A phenylalanine, set on a strand between two acidic residues, marked the binding site on the target, a bacterial DUF4258 domain-containing protein.

Target sequence: MSRDKKQGHEMGWTTVVWNDDPQDGNIEHVEQHGLTVEEVEHVLSDFDRMEVSRRSGLPIIFGFLPDGRRVAVVIEEFDDSTVYPVTAFEVRV

Starting minibinder, 78 residues: SVYKVLRKFIRYARALLARPIPGDARRIIAGHLAVVERMLAGRVTAEDKYELVRILTSVVETVRDNGLPFQFQVRSLN

The predicted pose of the binder on its target:
């Protein structure tokens, strides 16, 4: 349960929601941290650890990008298959 | 939180409806706006969150089909 969360099917979430509003959108927010939509989606598809953020109470997942960076993504789960990335940032290994 | 997404959706939908858009698109967007406004007026349930995903998908398709500006994207992982 506290382990790898690939649930069934190649699974985790199948769907991600992005808001590209330049002021309030999560695309702009992750890009300000030097990450792209595709990089965040990589982590959403291939994470190795999930915790609960003490700061927000939301799930936070961790994964490696192909270039070796370790990335944390704070998420909100809309349903069993749909995720909204709240923010994302590089973390130290 | 989902409440932030609901409020952002309401602002976006209202902005779309303020544009000269085809009647079919207008009807779809206005219907979804009413549903989301109802969600925000009460407590958001798990079923409301599921319905929100359907609404966002429908609006993305509608704006794509009509050349309108996107604000939300609903993307497939894998």
């Amino acid at each position: 349960m506290s382990r790898d969360k690939k649930q069934g099917h190649e699974m985790g979430w199948t769907t991600v929601v992005w808001n590209d509003d330049p002021q309030d959108g999560n695309i702009e927010h992750v890009e300000q941290h030097g990450l792209t939509v595709e990089e965040v989606e990589h982590v959403l598809s291939d994470f190795d650890r999930m915790e609960v953020s003490r700061r927000s109470g939301l799930p936070i997942i961790f994964g490696f990008l192909p270039d070796g960076r370790r990335v944390a993504v704070v998420i909100e789960e809309f349903d069993d298959s749909t995720v909204y990335p709240v923010t994302a940032f590089e973390v130290r290994v | 939180s989902v409440y932030k997404v609901l409020r952002k959706f309401i602002r976006y939908a209202r902005a779309l409806l303020a544009r000269p858009i085809p009647g079919d698109a207008r009807r779809i967007i206005a219907g979804h706006l009413a549903v989301v406004e109802r969600m925000l007026a009460g407590r958001v349930t798990a079923e409301d969150k599921y319905e929100l995903v359907r609404i966002l998908t429908s609006v993305v398709e509608t704006v794509r089909d009509n050349g309108l500006p996107f604000q939300f994207q609903v993307r497939s992982l894998n």

The binder's first and third helices lay against that phenylalanine, Phe78, and its surroundings, while a strand near the binder's C-terminus paired with target Val16 and Trp18. All structures and outcomes were computed rather than measured, so every effect on binding is a prediction.

## Round 1: Arg75→Lys

Arg75→Lys, in the binder's strand, was predicted to leave binding about the same. Lysine kept the backbone hydrogen bond to target Val16 and the salt bridge to Glu41, but lost the Glu38 salt bridge and the packing against Trp18, which suggested that these were dispensable. The starting design remained the baseline.

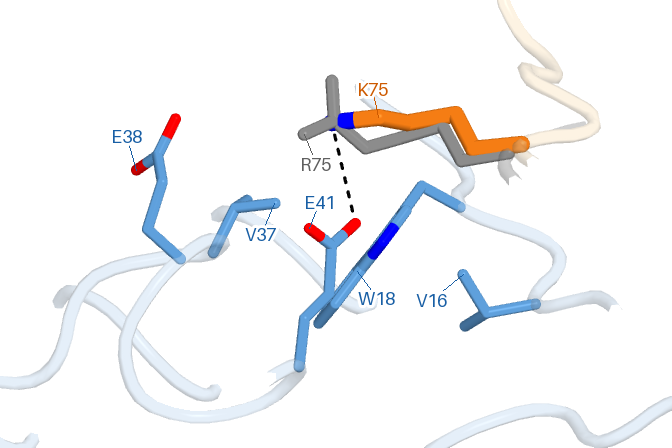
Arg75→Lys, with the old side chain in gray, the new one in orange, and target Val16, Trp18, Glu38 and Glu41 in blue. The close-ups each come from a single predicted structure, whose polar contacts are dashed; the discussion ignores those that don't recur across predictions.

## Round 2: Leu6→Ala

Leu6→Ala, in the first helix, was computed to be roughly neutral and was not kept. Neither side chain made steady contact with the target.

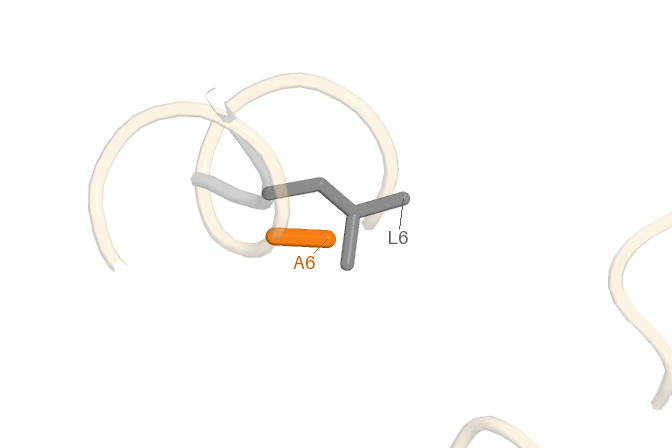
Leu6→Ala, with no target residue close enough to draw.

## Round 3: Leu77→Pro

With Leu77→Pro, in the C-terminal loop, the modelled interaction got weaker. Leucine had nestled among target Trp13, Thr14, Val16, Glu41 and Leu44, its backbone hydrogen-bonded to Thr14. The variant could not be placed reliably, but proline lacks both leucine's reach and a backbone NH, and either loss could have mattered.

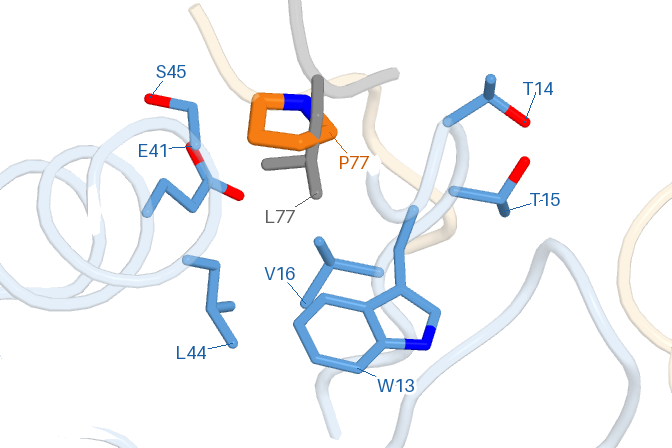
Leu77→Pro beside target Trp13, Thr14, Val16 and Leu44.

## Round 4: Val74→Trp

The strand swap Val74→Trp was predicted to impair binding. Valine had only grazed target Thr15, Val16 and Val17, and no dependable bound arrangement emerged with tryptophan. The bulky indole probably did not fit beside the paired strands.

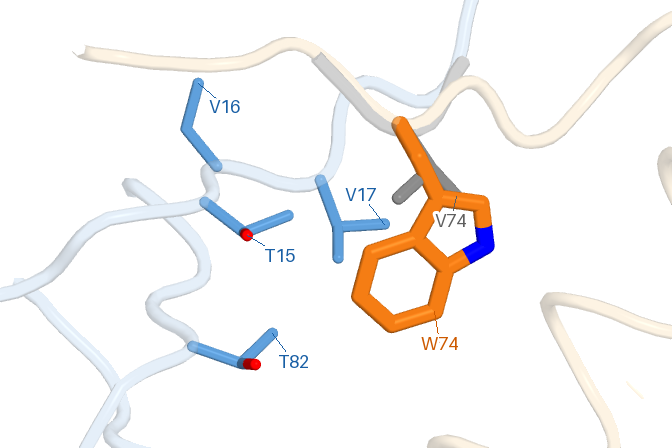
Val74→Trp with target Thr15, Val16, Val17 and Thr82.

## Round 5: Tyr50→Arg

Tyr50→Arg, in the third helix, was computed to be favorable and entered the baseline. Tyrosine had scarcely reached target Asp79, whereas arginine rested against it. A positive charge plausibly suited this acidic spot, although no salt bridge was seen.

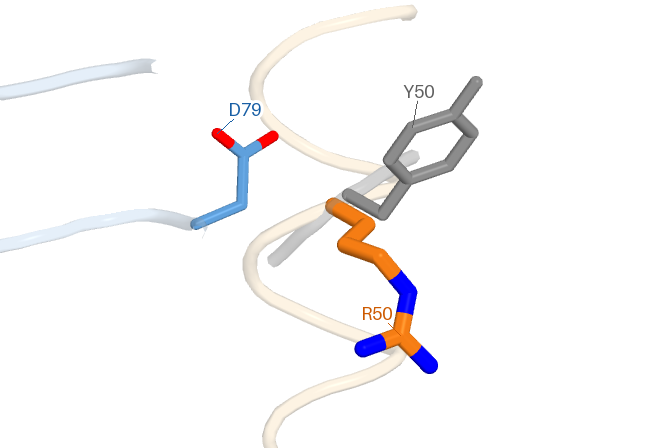
Tyr50→Arg next to target Asp79.

## Round 6: Leu77→Gln

The Leu77→Gln variant was expected to be a far weaker binder than the baseline. Leucine's fit against target Trp13, Val16, Leu44 and their neighbors gave way to an uncertain placement of the binder. Glutamine retains a backbone NH, so this result and the proline one together pointed to a need for leucine's nonpolar bulk.

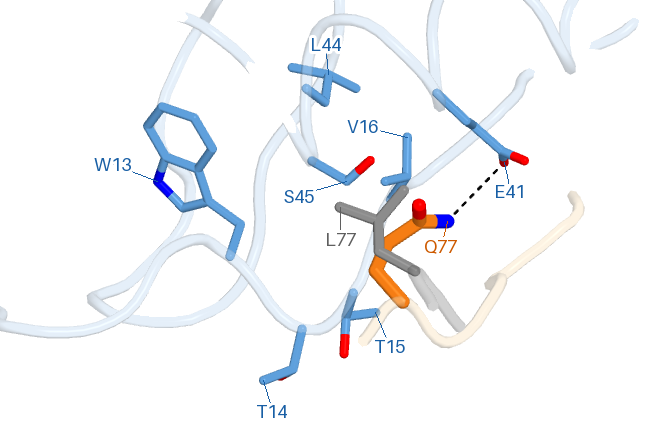
Leu77→Gln among target Trp13, Val16, Glu41 and Leu44.

## Round 7: Ser1→Asn

At the N-terminus, Ser1→Asn was computed to be unfavorable. Serine only brushed target Glu76 in the baseline, while asparagine made a backbone hydrogen bond to it. That added contact did not explain the outcome.

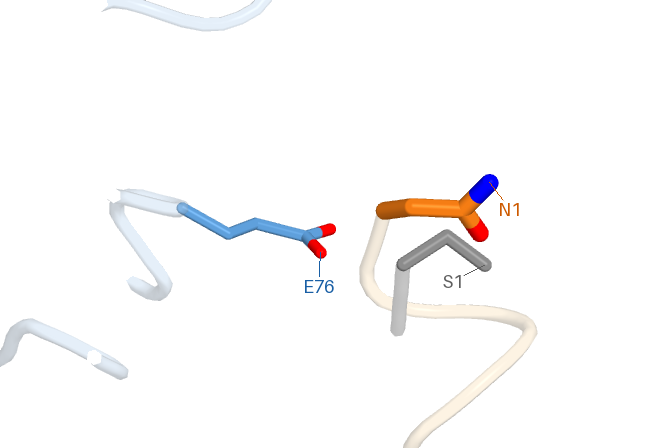
Ser1→Asn near target Glu76.

## Round 8: Phe70→Lys

Phe70→Lys, in the loop before the strand, was predicted to improve binding greatly and was carried forward. Both residues made only glancing contact with target Asp20, so direct contacts did not account for the gain. Lysine may have complemented the negative charge of target Asp20, Asp21 and Asp24 from a distance, or suited the loop better than an aromatic ring did.

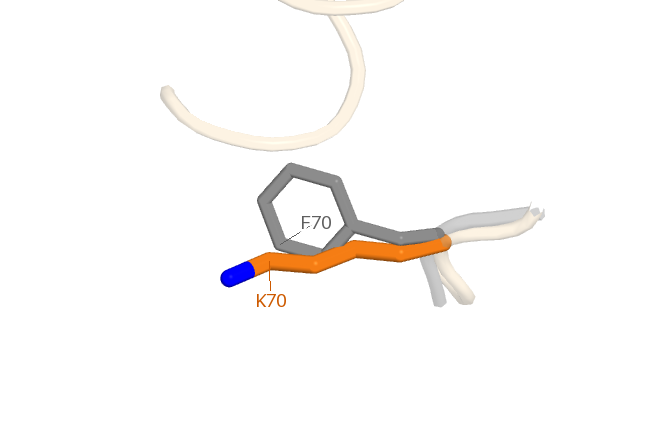
Phe70→Lys, with no target residue near enough to be shown.

## Round 9: Lys49→Ile

The modelled interaction got weaker with Lys49→Ile, in the third helix. Isoleucine kept lysine's contact with target Phe78 and added Asp79, and binder Arg75 gained packing against target Val37 and Glu41. However, binder Arg50 lost target Asp79, and binder Val53 lost target Phe78. Those losses, or the removal of a positive charge beside an acidic strand, may have outweighed the gains.

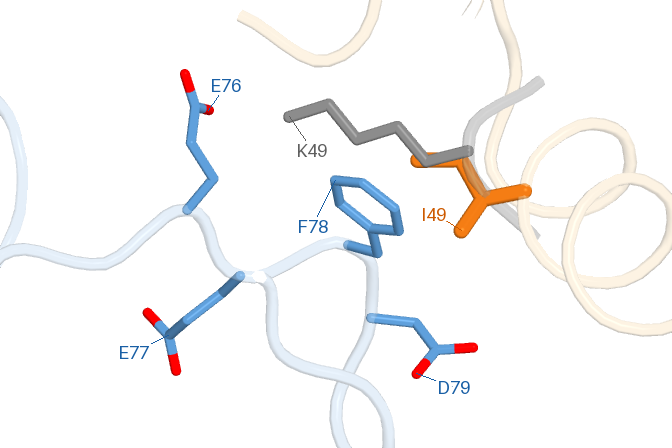
Lys49→Ile with target Glu76, Glu77, Phe78 and Asp79.

## Round 10: Val5→Phe

Val5→Phe, in the first helix, was expected to give a stronger binder, and this variant became the baseline. Phenylalanine kept valine's contacts with target Phe78 and Tyr84 and also reached Val17. Binder Leu56 gained contact with target Phe78, while binder Lys8 lost its hydrogen bond to the backbone of target Asp24. The larger ring appeared to fill the hydrophobic patch more completely.

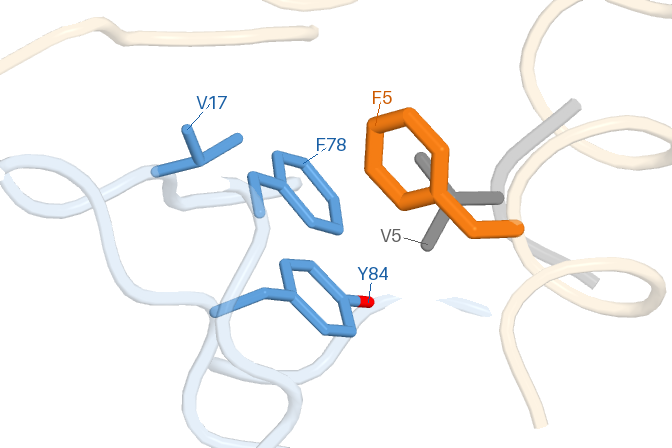
Val5→Phe against target Val17, Phe78 and Tyr84.

## Round 11: Leu56→Ile

Leu56→Ile, in the third helix, made little difference to predicted binding, and leucine stayed. Isoleucine held on to target Phe78 but not Val17. Elsewhere, binder Lys8 regained its hydrogen bond to target Asp24, and binder Arg75 met target Val37. A nonpolar side chain of equal size seemed sufficient.

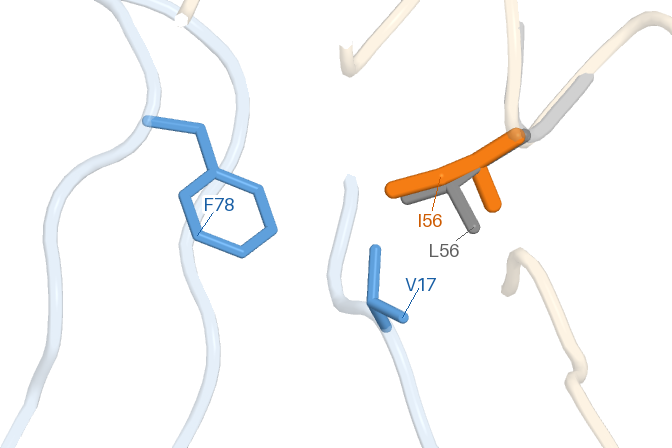
Leu56→Ile beside target Val17 and Phe78.

## Round 12: Leu56→Ala

Leu56→Ala was computed to be strongly unfavorable. Leucine had bridged target Val17 and Phe78, and with alanine the binder had no well-defined position. Since isoleucine was tolerated, the likely cause was lost hydrophobic volume.

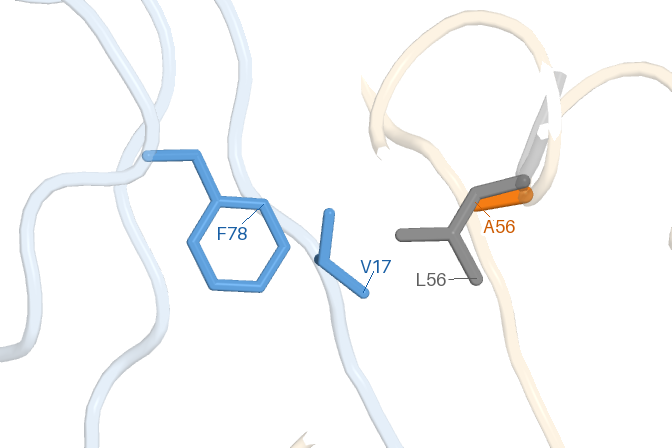
Leu56→Ala with target Val17 and Phe78.

## Round 13: Val2→Ile

After Val2→Ile, at the start of the first helix, the modelled interaction was essentially unchanged, and the swap was not adopted. Valine had hardly met target Glu76. Isoleucine made a backbone hydrogen bond to it and lay against both it and Phe78, and binder Lys8 again bonded to target Asp24. The extra contacts brought no clear predicted benefit.

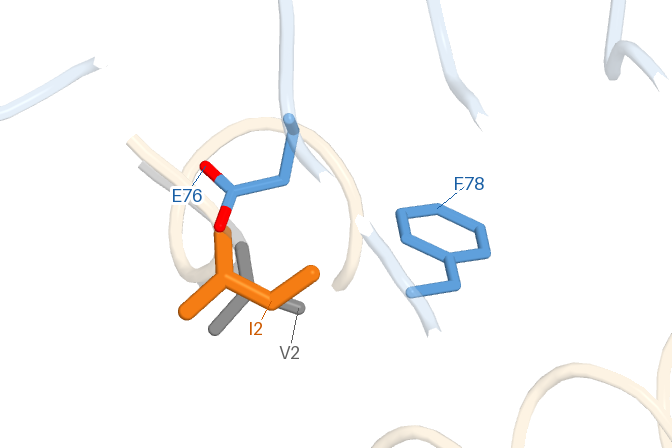
Val2→Ile near target Glu76 and Phe78.

## Round 14: Gln71→Leu

Gln71→Leu, just before the strand, was predicted to impair binding severely. Leucine preserved the backbone hydrogen bond with target Asp20 and the contact with Asp21, but lost glutamine's hydrogen bond and packing with Asn19. That polar pairing, which a hydrocarbon side chain cannot supply, was probably important.

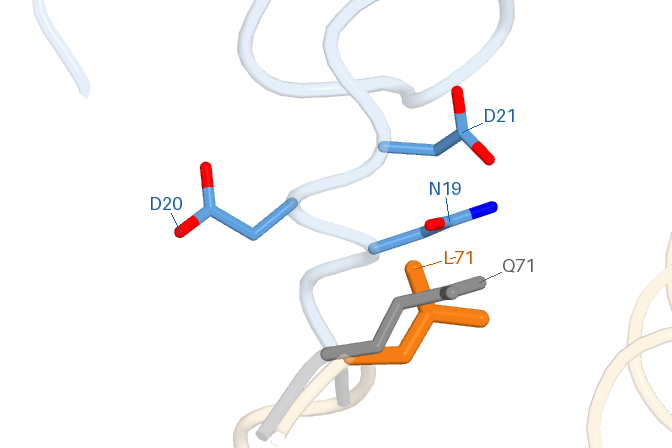
Gln71→Leu alongside target Asn19, Asp20 and Asp21.

## Round 15: Phe72→Ser

A much weaker binder was expected from Phe72→Ser, in the strand. The ring had lain against target Asn19, and the serine variant could not be positioned with confidence. A small polar side chain presumably gave up that packing and may also have supported the strand less well.

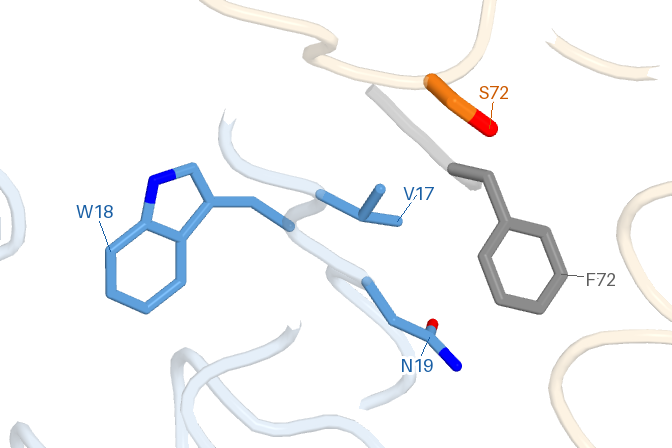
Phe72→Ser with target Val17, Trp18 and Asn19.

## Round 16: Gln73→Met

Gln73→Met, also in the strand, was computed to be about neutral, leaving the baseline in place. Methionine kept the backbone hydrogen bond with target Trp18 and added packing against it. This position seemed to contribute mainly through its backbone.

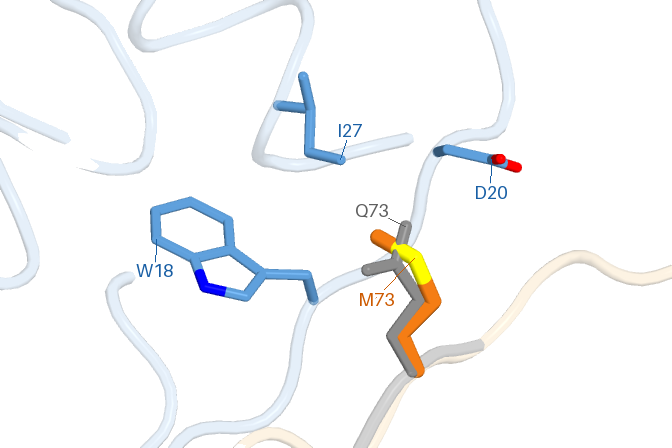
Gln73→Met near target Trp18, Asp20 and Ile27.

## The resulting design

The best design overall carried Val5→Phe + Tyr50→Arg + Phe70→Lys. It was expected to be a far stronger binder than the start, and its interface was modelled with confidence.

Final sequence: SVYKFLRKFIRYARALLARPIPGDARRIIAGHLAVVERMLAGRVTAEDKRELVRILTSVVETVRDNGLPKQFQVRSLN

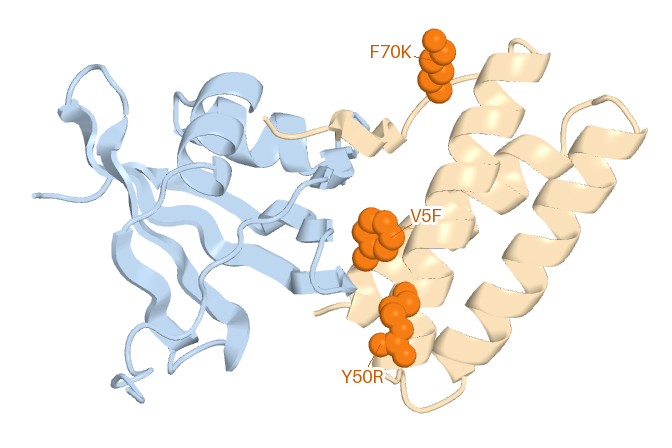
The final complex, with the target in pale blue, the binder in pale orange and the side chains that differ from the start as orange spheres.

## What the target wants from a binder

The predictions favored a binder whose backbone paired with target Thr14, Val16, Trp18 and Asp20, with side chains securing both ends of that segment. At one end, binder Gln71 offered a hydrogen-bonding amide and Phe72 a large ring to target Asn19. At the other, binder Leu77 supplied nonpolar bulk among target Trp13, Val16 and Leu44.

On the helices, the models preferred an aromatic residue at binder position 5 and a leucine-sized aliphatic one at 56, together covering target Val17, Phe78 and Tyr84. They also favored positive side chains at binder positions 49, 50 and 70, near acidic stretches of the target. Binder positions 2, 6, 73 and 75 tolerated the swaps tried, without clear gain.

The predictions argued most strongly against shrinking binder Leu56 or Phe72, making Leu77 polar, or making Gln71 nonpolar. They also disfavored proline at binder position 77, tryptophan at 74, isoleucine at 49 and asparagine at 1.